# Varying a minibinder against methylmalonyl-CoA epimerase

The target is methylmalonyl-CoA epimerase (MCEE).

Target sequence: MGEETRLRHVAVAVKSIDTALPLWEALGLRLRHTEGVPSEGVRTAHLAAGGAEVELLEPLADDSPVGRFLAKQGPGLHHVALEVPDLSAALDRCSAAGLEPLGGGARDGTEGTRVAFFHPRDTGGVLLELVEPAPKPV

Starting binder sequence: MSEKIVKKAKKQAKKMGKAYYKSEVKDEEEADELTDRMDKIIDNYPLEEKVEKYLEDNDLEELDEFEFDYFIMNVMSDLEKIFDEKLKSR

The two are predicted to dock like this:
């Protein structure tokens, strides 16, 4: 129960959530919510996709991370997030395999999560996020 | 080399803060006030020390776009925390 790595979301960089959203909804994905994320410089839309999500990332500024991504590559797949039960243990296994995350470790994510990112040069071209979910309330 | 990264990071942090408040705060005067307050926090943030530590800790001489993006996310997270703390002290 939550003891295995699972797909958490795929994130798609878009110029505008409003413009992109109708196609995804026509494909049957339900919008759960949108939010602004100041530390990442984006507005996000979270679409239910079975047990995972599609996240649409709209940049708040042209030279923010996603804004620069759009300028160089256009709209498209930005990153993949995997949910892991124990981020510290996962990073130790990665380190033993010669893989180090950006910044050498984990950081705090949104809503009590812990996150780490792996550079696309180490993953075959995909920015990879690992997410440890927040502890469940008692 | 770290001086160049510091200037780039400061400029980007200010742009990201401004874009956030302009996008998420309906009242334009309030958005401008929040932007000005964040700009002051950014001006006093020890970016040079943070850049140098990041480069040293990761055995890097420069930041490519992904390292820079990760770094700036960390900076912005710190700035939000400082901003929230200053709001509580009013």
């Amino acid at each position: 129960m939550g003891e295995e790595t699972r797909l958490r979301h795929v994130a798609v960089a878009v110029k505008s959530i409003d413009t992109a959203l109708p196609l995804w909804e026509a494909l049957g994905l339900r919008l759960r919510h949108t939010e602004g994320v100041p530390s990442e410089g984006v507005r996000t839309a979270h679409l239910a996709a079975g047990g995972a999500e599609v996240e649409l990332l709209e940049p708040l500024a042209d030279d923010s991370p996603v804004g620069r991504f759009l300028a160089k590559q256009g709209p498209g797949l930005h990153h993949v997030a995997l949910e892991v039960p124990d981020l510290s243990a996962a990073l130790d296994r990665c380190s033993a395999a010669g893989l180090e995350p950006l910044g050498g470790g984990a950081r705090d994510g949104t809503e009590g999560t812990r996150v780490a990112f792996f550079h696309p040069r180490d993953t075959g071209g995909v920015l990879l996020e690992l997410v440890e979910p927040a502890p469940k309330p008692v | 080399m770290s001086e160049k990264i510091v200037k780039k990071a400061k400029k980007q942090a200010k742009k990201m803060g401004k874009a956030y408040y302009k996008s998420e705060v309906k009242d334009e005067e309030e958005a401008d006030e929040l932007t000005d307050r964040m700009d002051k926090i950014i001006d006093n943030y020890p970016l040079e020390e943070k850049v140098e530590k990041y480069l040293e800790d990761n055995d890097l001489e420069e930041l490519d776009e992904f390292e820079f993006d990760y770094f700036i996310m960390n900076v912005m997270s710190d700035l939000e925390k400082i901003f929230d703390e200053k709001l509580k002290s009013r």

All structures and binding effects described here are predicted by computation rather than measured.

## Candidate 1

Substituting Y to F at binder position 20, E to A at 65 and F to G at 68 probably impairs binding severely. No reliable pose emerges. In the parent, the best design so far, Y20 lies against target G36, P38 and L60, and E65 forms a salt bridge with target K72. F68 only grazes the target, but glycine could destabilize its helix. The parent stays.

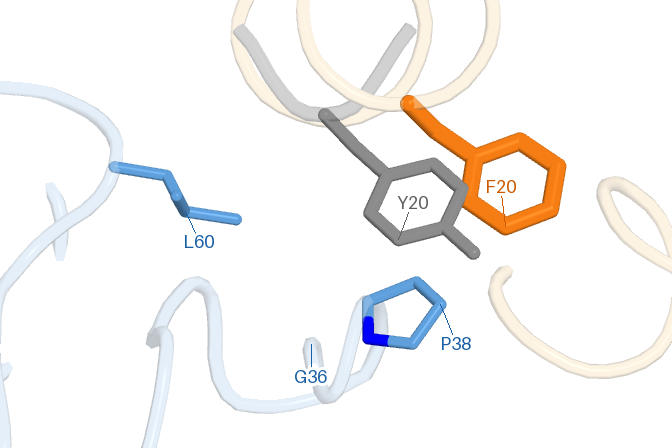
Y20F laid onto the parent's pose near target G36, P38 and L60, with the old side chain gray, the new one orange and target residues blue. The close-ups each come from a single predicted structure, whose polar contacts are dashed; the discussion ignores those that don't recur across predictions.

## Candidate 2

Carrying N to L at position 74, the binder probably binds much like the parent. Leucine trades a hydrogen bond to target R107 for nonpolar contact with it, and binder Y54 loses its bond to the target's G103 backbone. Neither bond appears essential. N74 is retained.

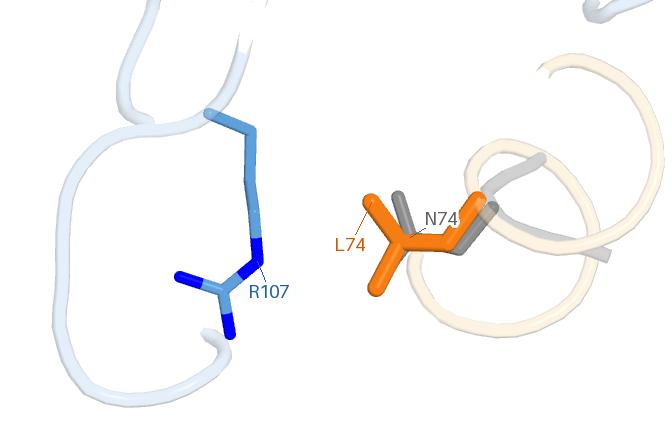
N74L beside target R107.

## Candidate 3

Against the parent, the variant with Q to K at position 12 and Y to H at 70 ranks lower for predicted binding. Lysine keeps the hydrogen bond to the target's D63 backbone but replaces the one to target R68 with a close approach of positive charges. Histidine still meets target L102 and F117 but loses G103 and R107. Either change could be responsible, and neither is kept.

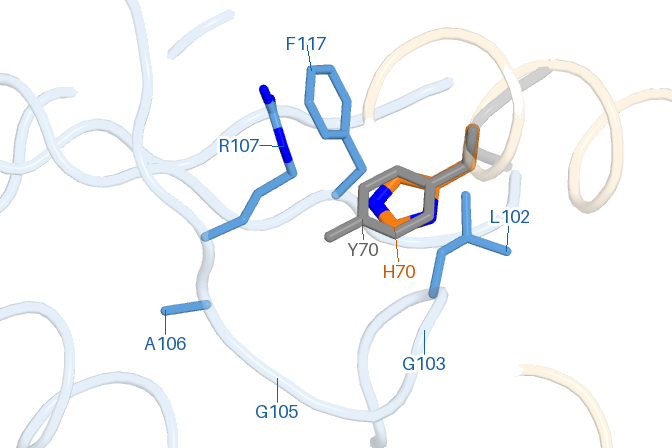
Y70H among target L102, G103, R107 and F117.

## Candidate 4

If E to Q is made at position 65, the binder is expected to bind about equally well. The salt bridge to target K72 becomes a hydrogen bond, suggesting that the charge is dispensable. Binder Y54 and N58 also lose hydrogen bonds to the target backbone, while Q12 settles against target D63. The parent stands.

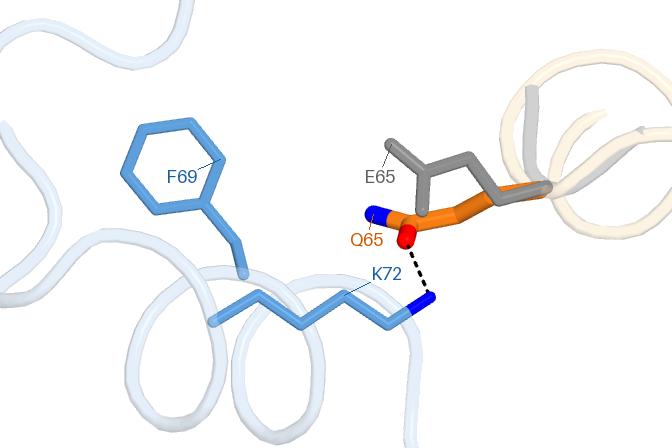
E65Q near target F69 and K72.

## Candidate 5

Introduced together, E to Q at position 67 and D to Q at 69 greatly impair predicted binding. The binder cannot be placed with confidence. The parent's E67 pairs with target R121 and touches L102, while its D69 pairs with target R68 beside P65. Neutralizing both acids may be too much, or the longer side chain at 69 may fit poorly. Both are discarded.

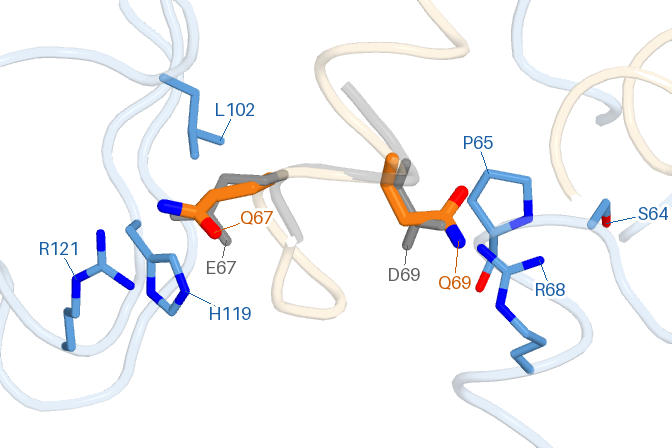
E67Q and D69Q laid onto the parent's pose near target P65, R68, L102 and R121.

## Candidate 6

Substituting Q to D at position 12, A to I at 19 and D to L at 69 probably weakens binding drastically. The complex has no dependable pose, so explanations rest on the parent. Aspartate would sit near acidic target D63, isoleucine could crowd target L60 and A61, and leucine cannot pair with target R68. None is carried forward.

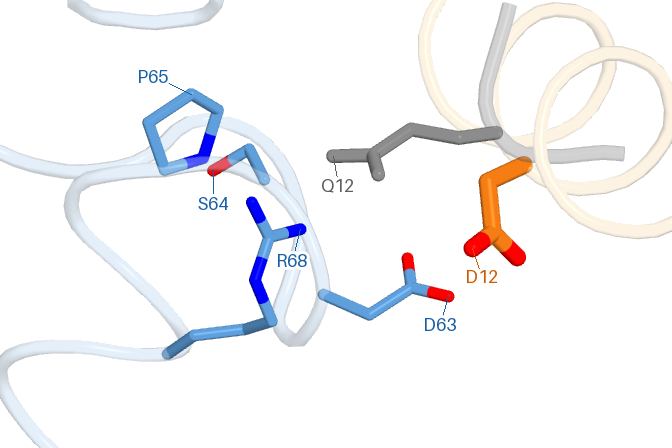
Q12D laid onto the parent's pose near target D63, S64, P65 and R68.

## Candidate 7

With D to N at position 69, N to E at 74 and E to D at 80, the binder is probably no different in strength from the parent. N69 still touches target P65 and hydrogen-bonds to R68, so a short polar residue may suffice here. E74 rests against target R107 without forming a salt bridge, and the shorter D80 hardly reaches target P38. The parent remains.

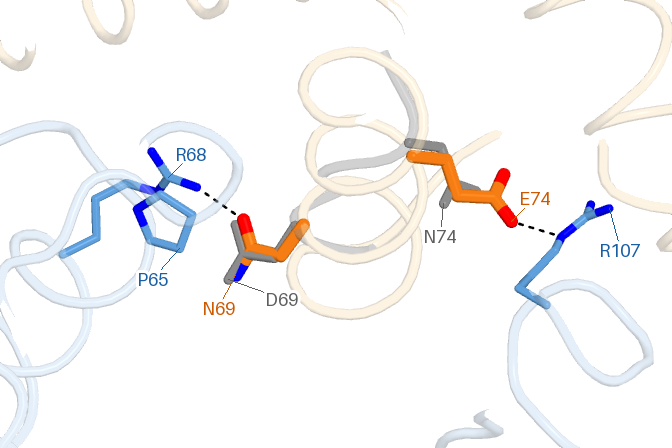
D69N and N74E with target P65, R68 and R107.

## Candidate 8

Compared with the parent, the variant with F to Y at position 66 ranks higher for predicted binding. Both rings lie against target H119 and P120, so the contacts do not explain the gain. The added hydroxyl may simply suit a partly exposed site. This becomes the parent.

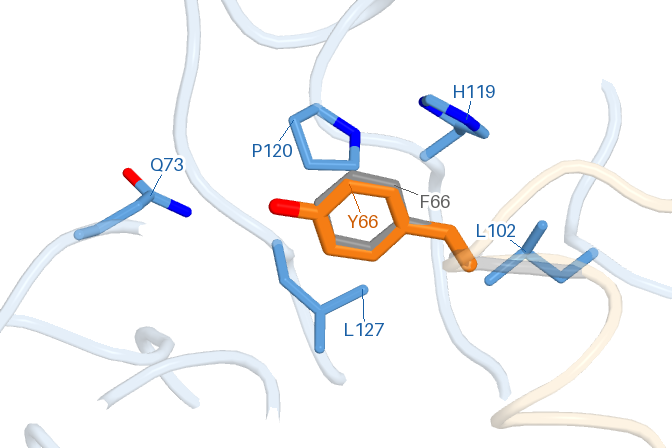
F66Y near target L102, H119 and P120.

## Candidate 9

If Q to A at position 12 and S to K at 77 are made, the binder is predicted to bind better. Alanine gives up the hydrogen bonds to target D63 and R68. Lysine reaches target S39, though it also approaches positively charged R107. Elsewhere, binder M73 gains contact with target P65 and binder E80 bonds to the target's S39 backbone, while binder K81 loses a salt bridge to target D108. Helix 4 may be seating better, but neither substitution can be credited alone. Both are carried forward.

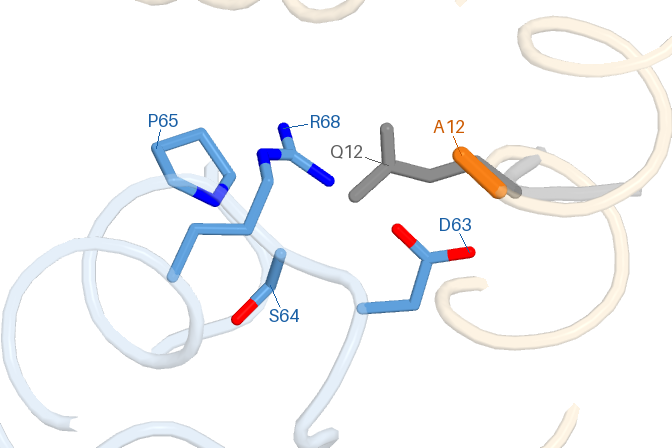
Q12A near target D63, S64, P65 and R68.

## Candidate 10

In this binder, K to S at position 15, A to G at 19 and M to I at 73 together improve predicted binding. The smaller S15 and G19 largely withdraw from target L60, A61 and D63, and binder K11 forms a salt bridge with D63. Isoleucine keeps methionine's contacts with target E40 and P65 and adds S39 and R107. Binder E24 now pairs with target R43, and the backbone of binder Y70 bonds to target R107. The gain may reflect a closer overall fit, and the new parent carries all three.

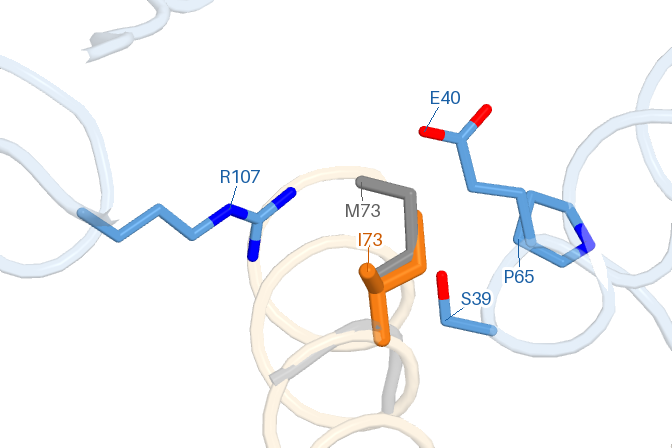
M73I among target S39, E40, P65 and R107.

## Candidate 11

Substituting A to W at position 12 and M to I at 76 probably impairs binding severely. Tryptophan covers target D63, S64 and P65 and bonds to the D63 backbone, while I76 touches target S39 as methionine did. However, binder K11 loses its salt bridge, and binder M16 shifts from target E40 and P65 to G41. The large ring may be displacing helix 1. Neither is kept.

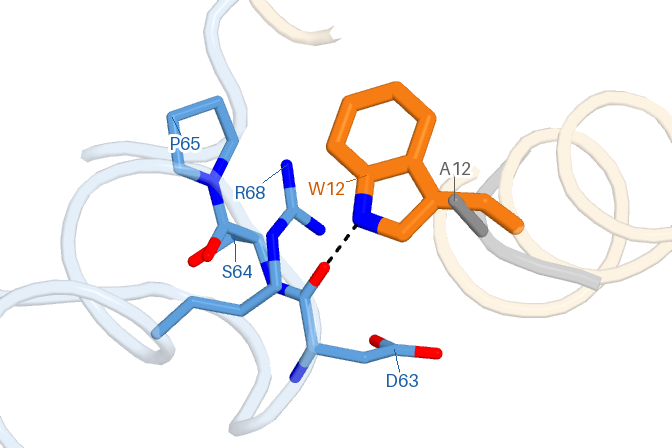
A12W against target D63, S64 and P65.

## Candidate 12

Carrying A to Y at position 12, the binder is probably weaker than the parent. Tyrosine reaches target D63 and S64, but again K11 loses its salt bridge and M16 leaves target E40. Binder K8 also nears the like charge of target R68, and a new pairing of binder K77 with target E40 does not compensate. This lone substitution supports the idea that bulk here disturbs helix 1. A12 stays.

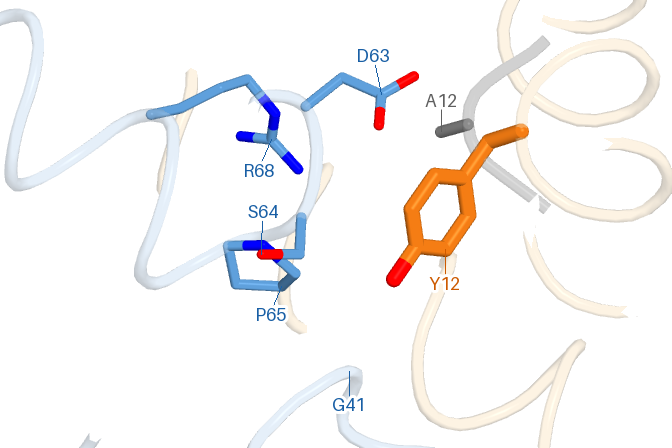
A12Y near target D63, S64 and R68.

## Candidate 13

Set against the parent, the variant with I to D at position 73 ranks lower for predicted binding. Aspartate gains a hydrogen bond to target S39 and a salt bridge to R107, but leaves P65 and sits close to acidic E40. Repulsion and the loss of a nonpolar surface plausibly outweigh the new bonds. I73 stays.

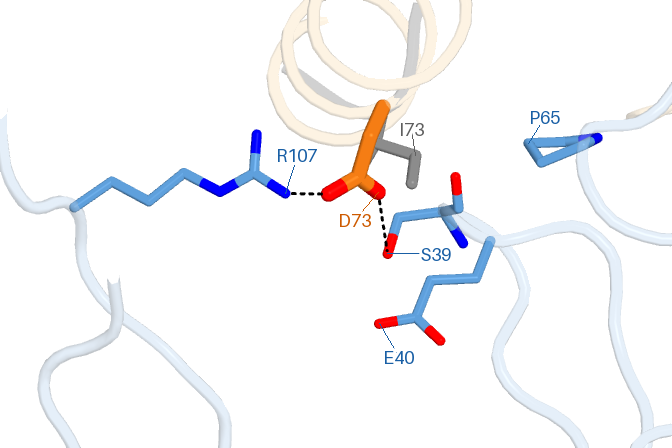
I73D among target S39, E40, P65 and R107.

## Candidate 14

If E to L at position 65, K to R at 77 and E to I at 80 are made, predicted binding is about the same. L65 trades the salt bridge with target K72 for contact with R68, and R77 bonds to the target's D108 backbone. I80 still lies against target P38 and S39 but cannot hydrogen-bond. These exchanges may offset one another, and the parent is unchanged.

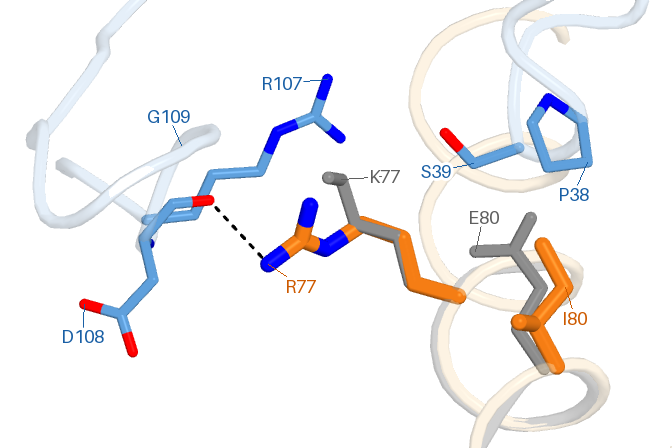
K77R and E80I near target P38, S39 and D108.

## Candidate 15

On its own, E to Q at position 80 has little effect on predicted binding. Glutamine loses the backbone bond and contact with target S39 and only brushes P38, while binder Y20 picks up target V37. Position 80 seems to contribute little, and E80 is retained.

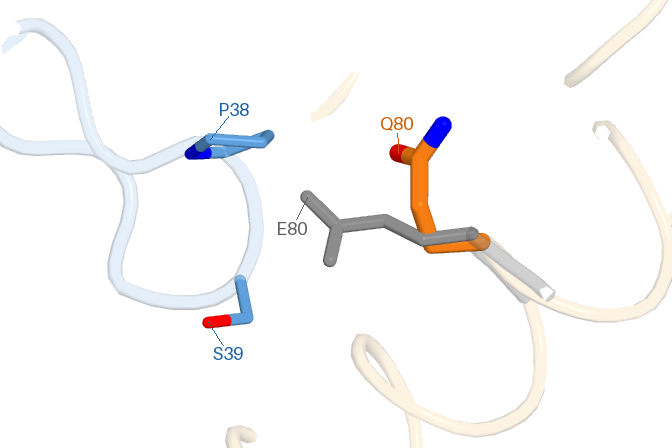
E80Q beside target P38 and S39.

## Candidate 16

Substituting Y to R at position 70 probably makes little difference to binding. Arginine preserves contact with target L102 and F117, perhaps through its long aliphatic stem, but loses G103 and R107. Binder E67 gains a bond to the target's G103 backbone as Y54 loses one. An aromatic ring seems optional here, although Y70 stays.

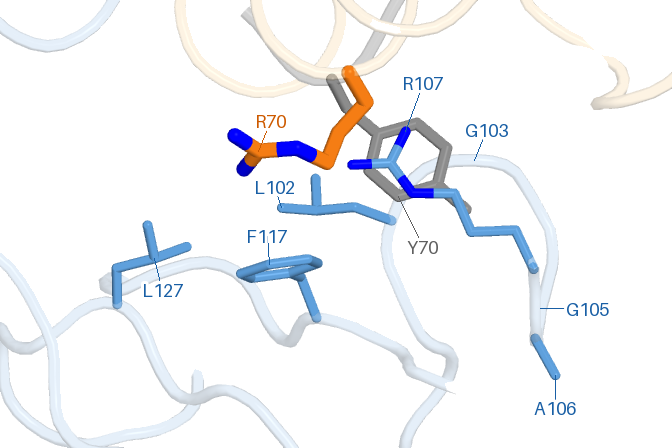
Y70R among target L102, G103, R107 and F117.

## Candidate 17

With S to L at position 15 and I to D at 73, the binder is probably far weaker than the parent. Leucine presses against target D63, and binder K11 loses its salt bridge there. This time D73 makes only glancing contact with target S39, E40, P65 and R107. The predicted loss exceeds that for D73 alone, suggesting that leucine adds to it. Both are discarded.

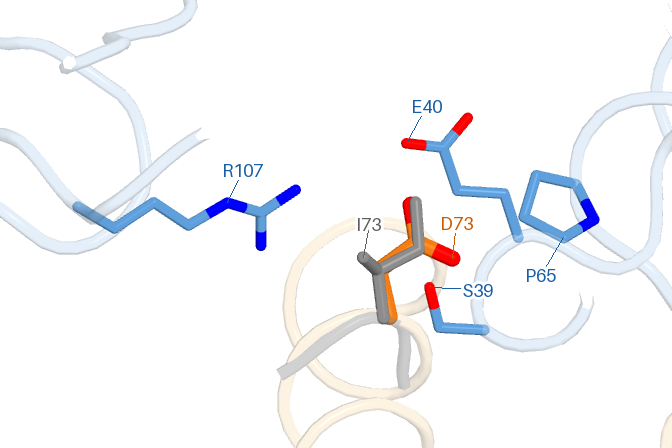
I73D near target S39, E40, P65 and R107.

## Candidate 18

Relative to the parent, the variant with Y to E at position 20 and S to N at 23 ranks lower for predicted binding. Glutamate keeps target P38 but loses G36, and asparagine makes no lasting contact where serine grazed target L60. Binder E24 also loses its salt bridge to target R43. Removing the broad ring is a plausible cause, though it is not isolated. The parent stands.

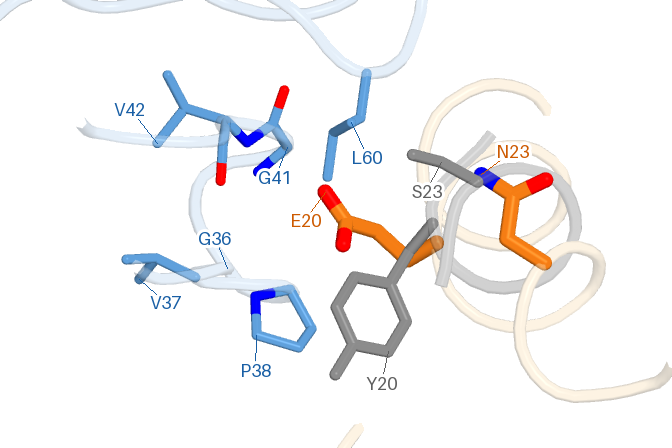
Y20E and S23N near target G36, P38 and L60.

## Candidate 19

If E to W at position 65, Y to M at 66 and E to T at 67 are made, the binder is expected to bind much worse. W65 lies against target F69 and K72 without the salt bridge. M66 keeps target H119 and P120 but exchanges L102 for L127, and T67 scarcely reaches L102. Binder Y54 also leaves target G103, so the fit along this loop may be loosening. None is kept.

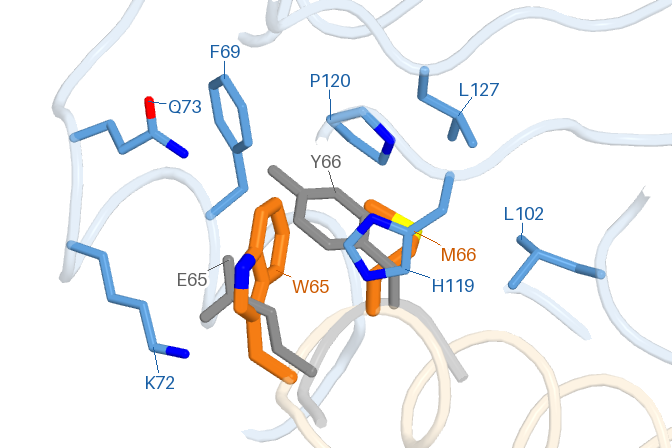
E65W and Y66M near target F69, K72, H119, P120 and L127.

## What the target wants from a binder

The best design is candidate 10, predicted to bind far better than the start, with a confidently modelled interface. It carries Q to A at 12, K to S at 15, A to G at 19, F to Y at 66, M to I at 73 and S to K at 77.

Final binder sequence: MSEKIVKKAKKAAKSMGKGYYKSEVKDEEEADELTDRMDKIIDNYPLEEKVEKYLEDNDLEELDEYEFDYFIINVMKDLEKIFDEKLKSR

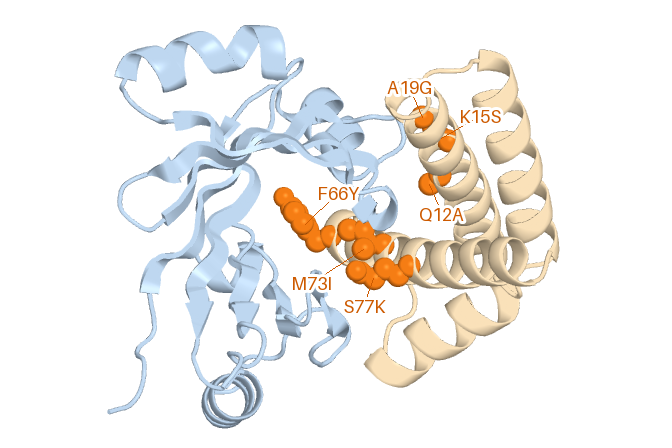
The final complex, with the target pale blue, the binder pale orange and side chains that differ from the start as orange spheres.

Binder helix 4 carries most of the interface. The predictions favor tyrosine at 66 against target H119 and P120, and nonpolar isoleucine at 73 between target S39, E40, P65 and R107. Position 70 accepts tyrosine or arginine against target L102 and F117. Position 69 seems to need a short polar partner for target R68, and E67 is best left beside target L102, though both were changed only in combinations. Positions 65, 74 and 80 tolerate several chemistries. Binder Y54, N58 and D64, never varied, add hydrogen bonds to target G103, G104 and H119, respectively.

On helix 1, the predictions favor small residues at 12, 15 and 19, as tested in combination. These accompany salt bridges from binder K11 and E24 to target D63 and R43, with binder M16 against target P65 and binder Y20 against target G36 and P38.

The predictions argue against bulk at 12 and probably 15, aspartate at 73, and glutamine at both 67 and 69 together. An added contact appears to be of little use when it displaces those around it.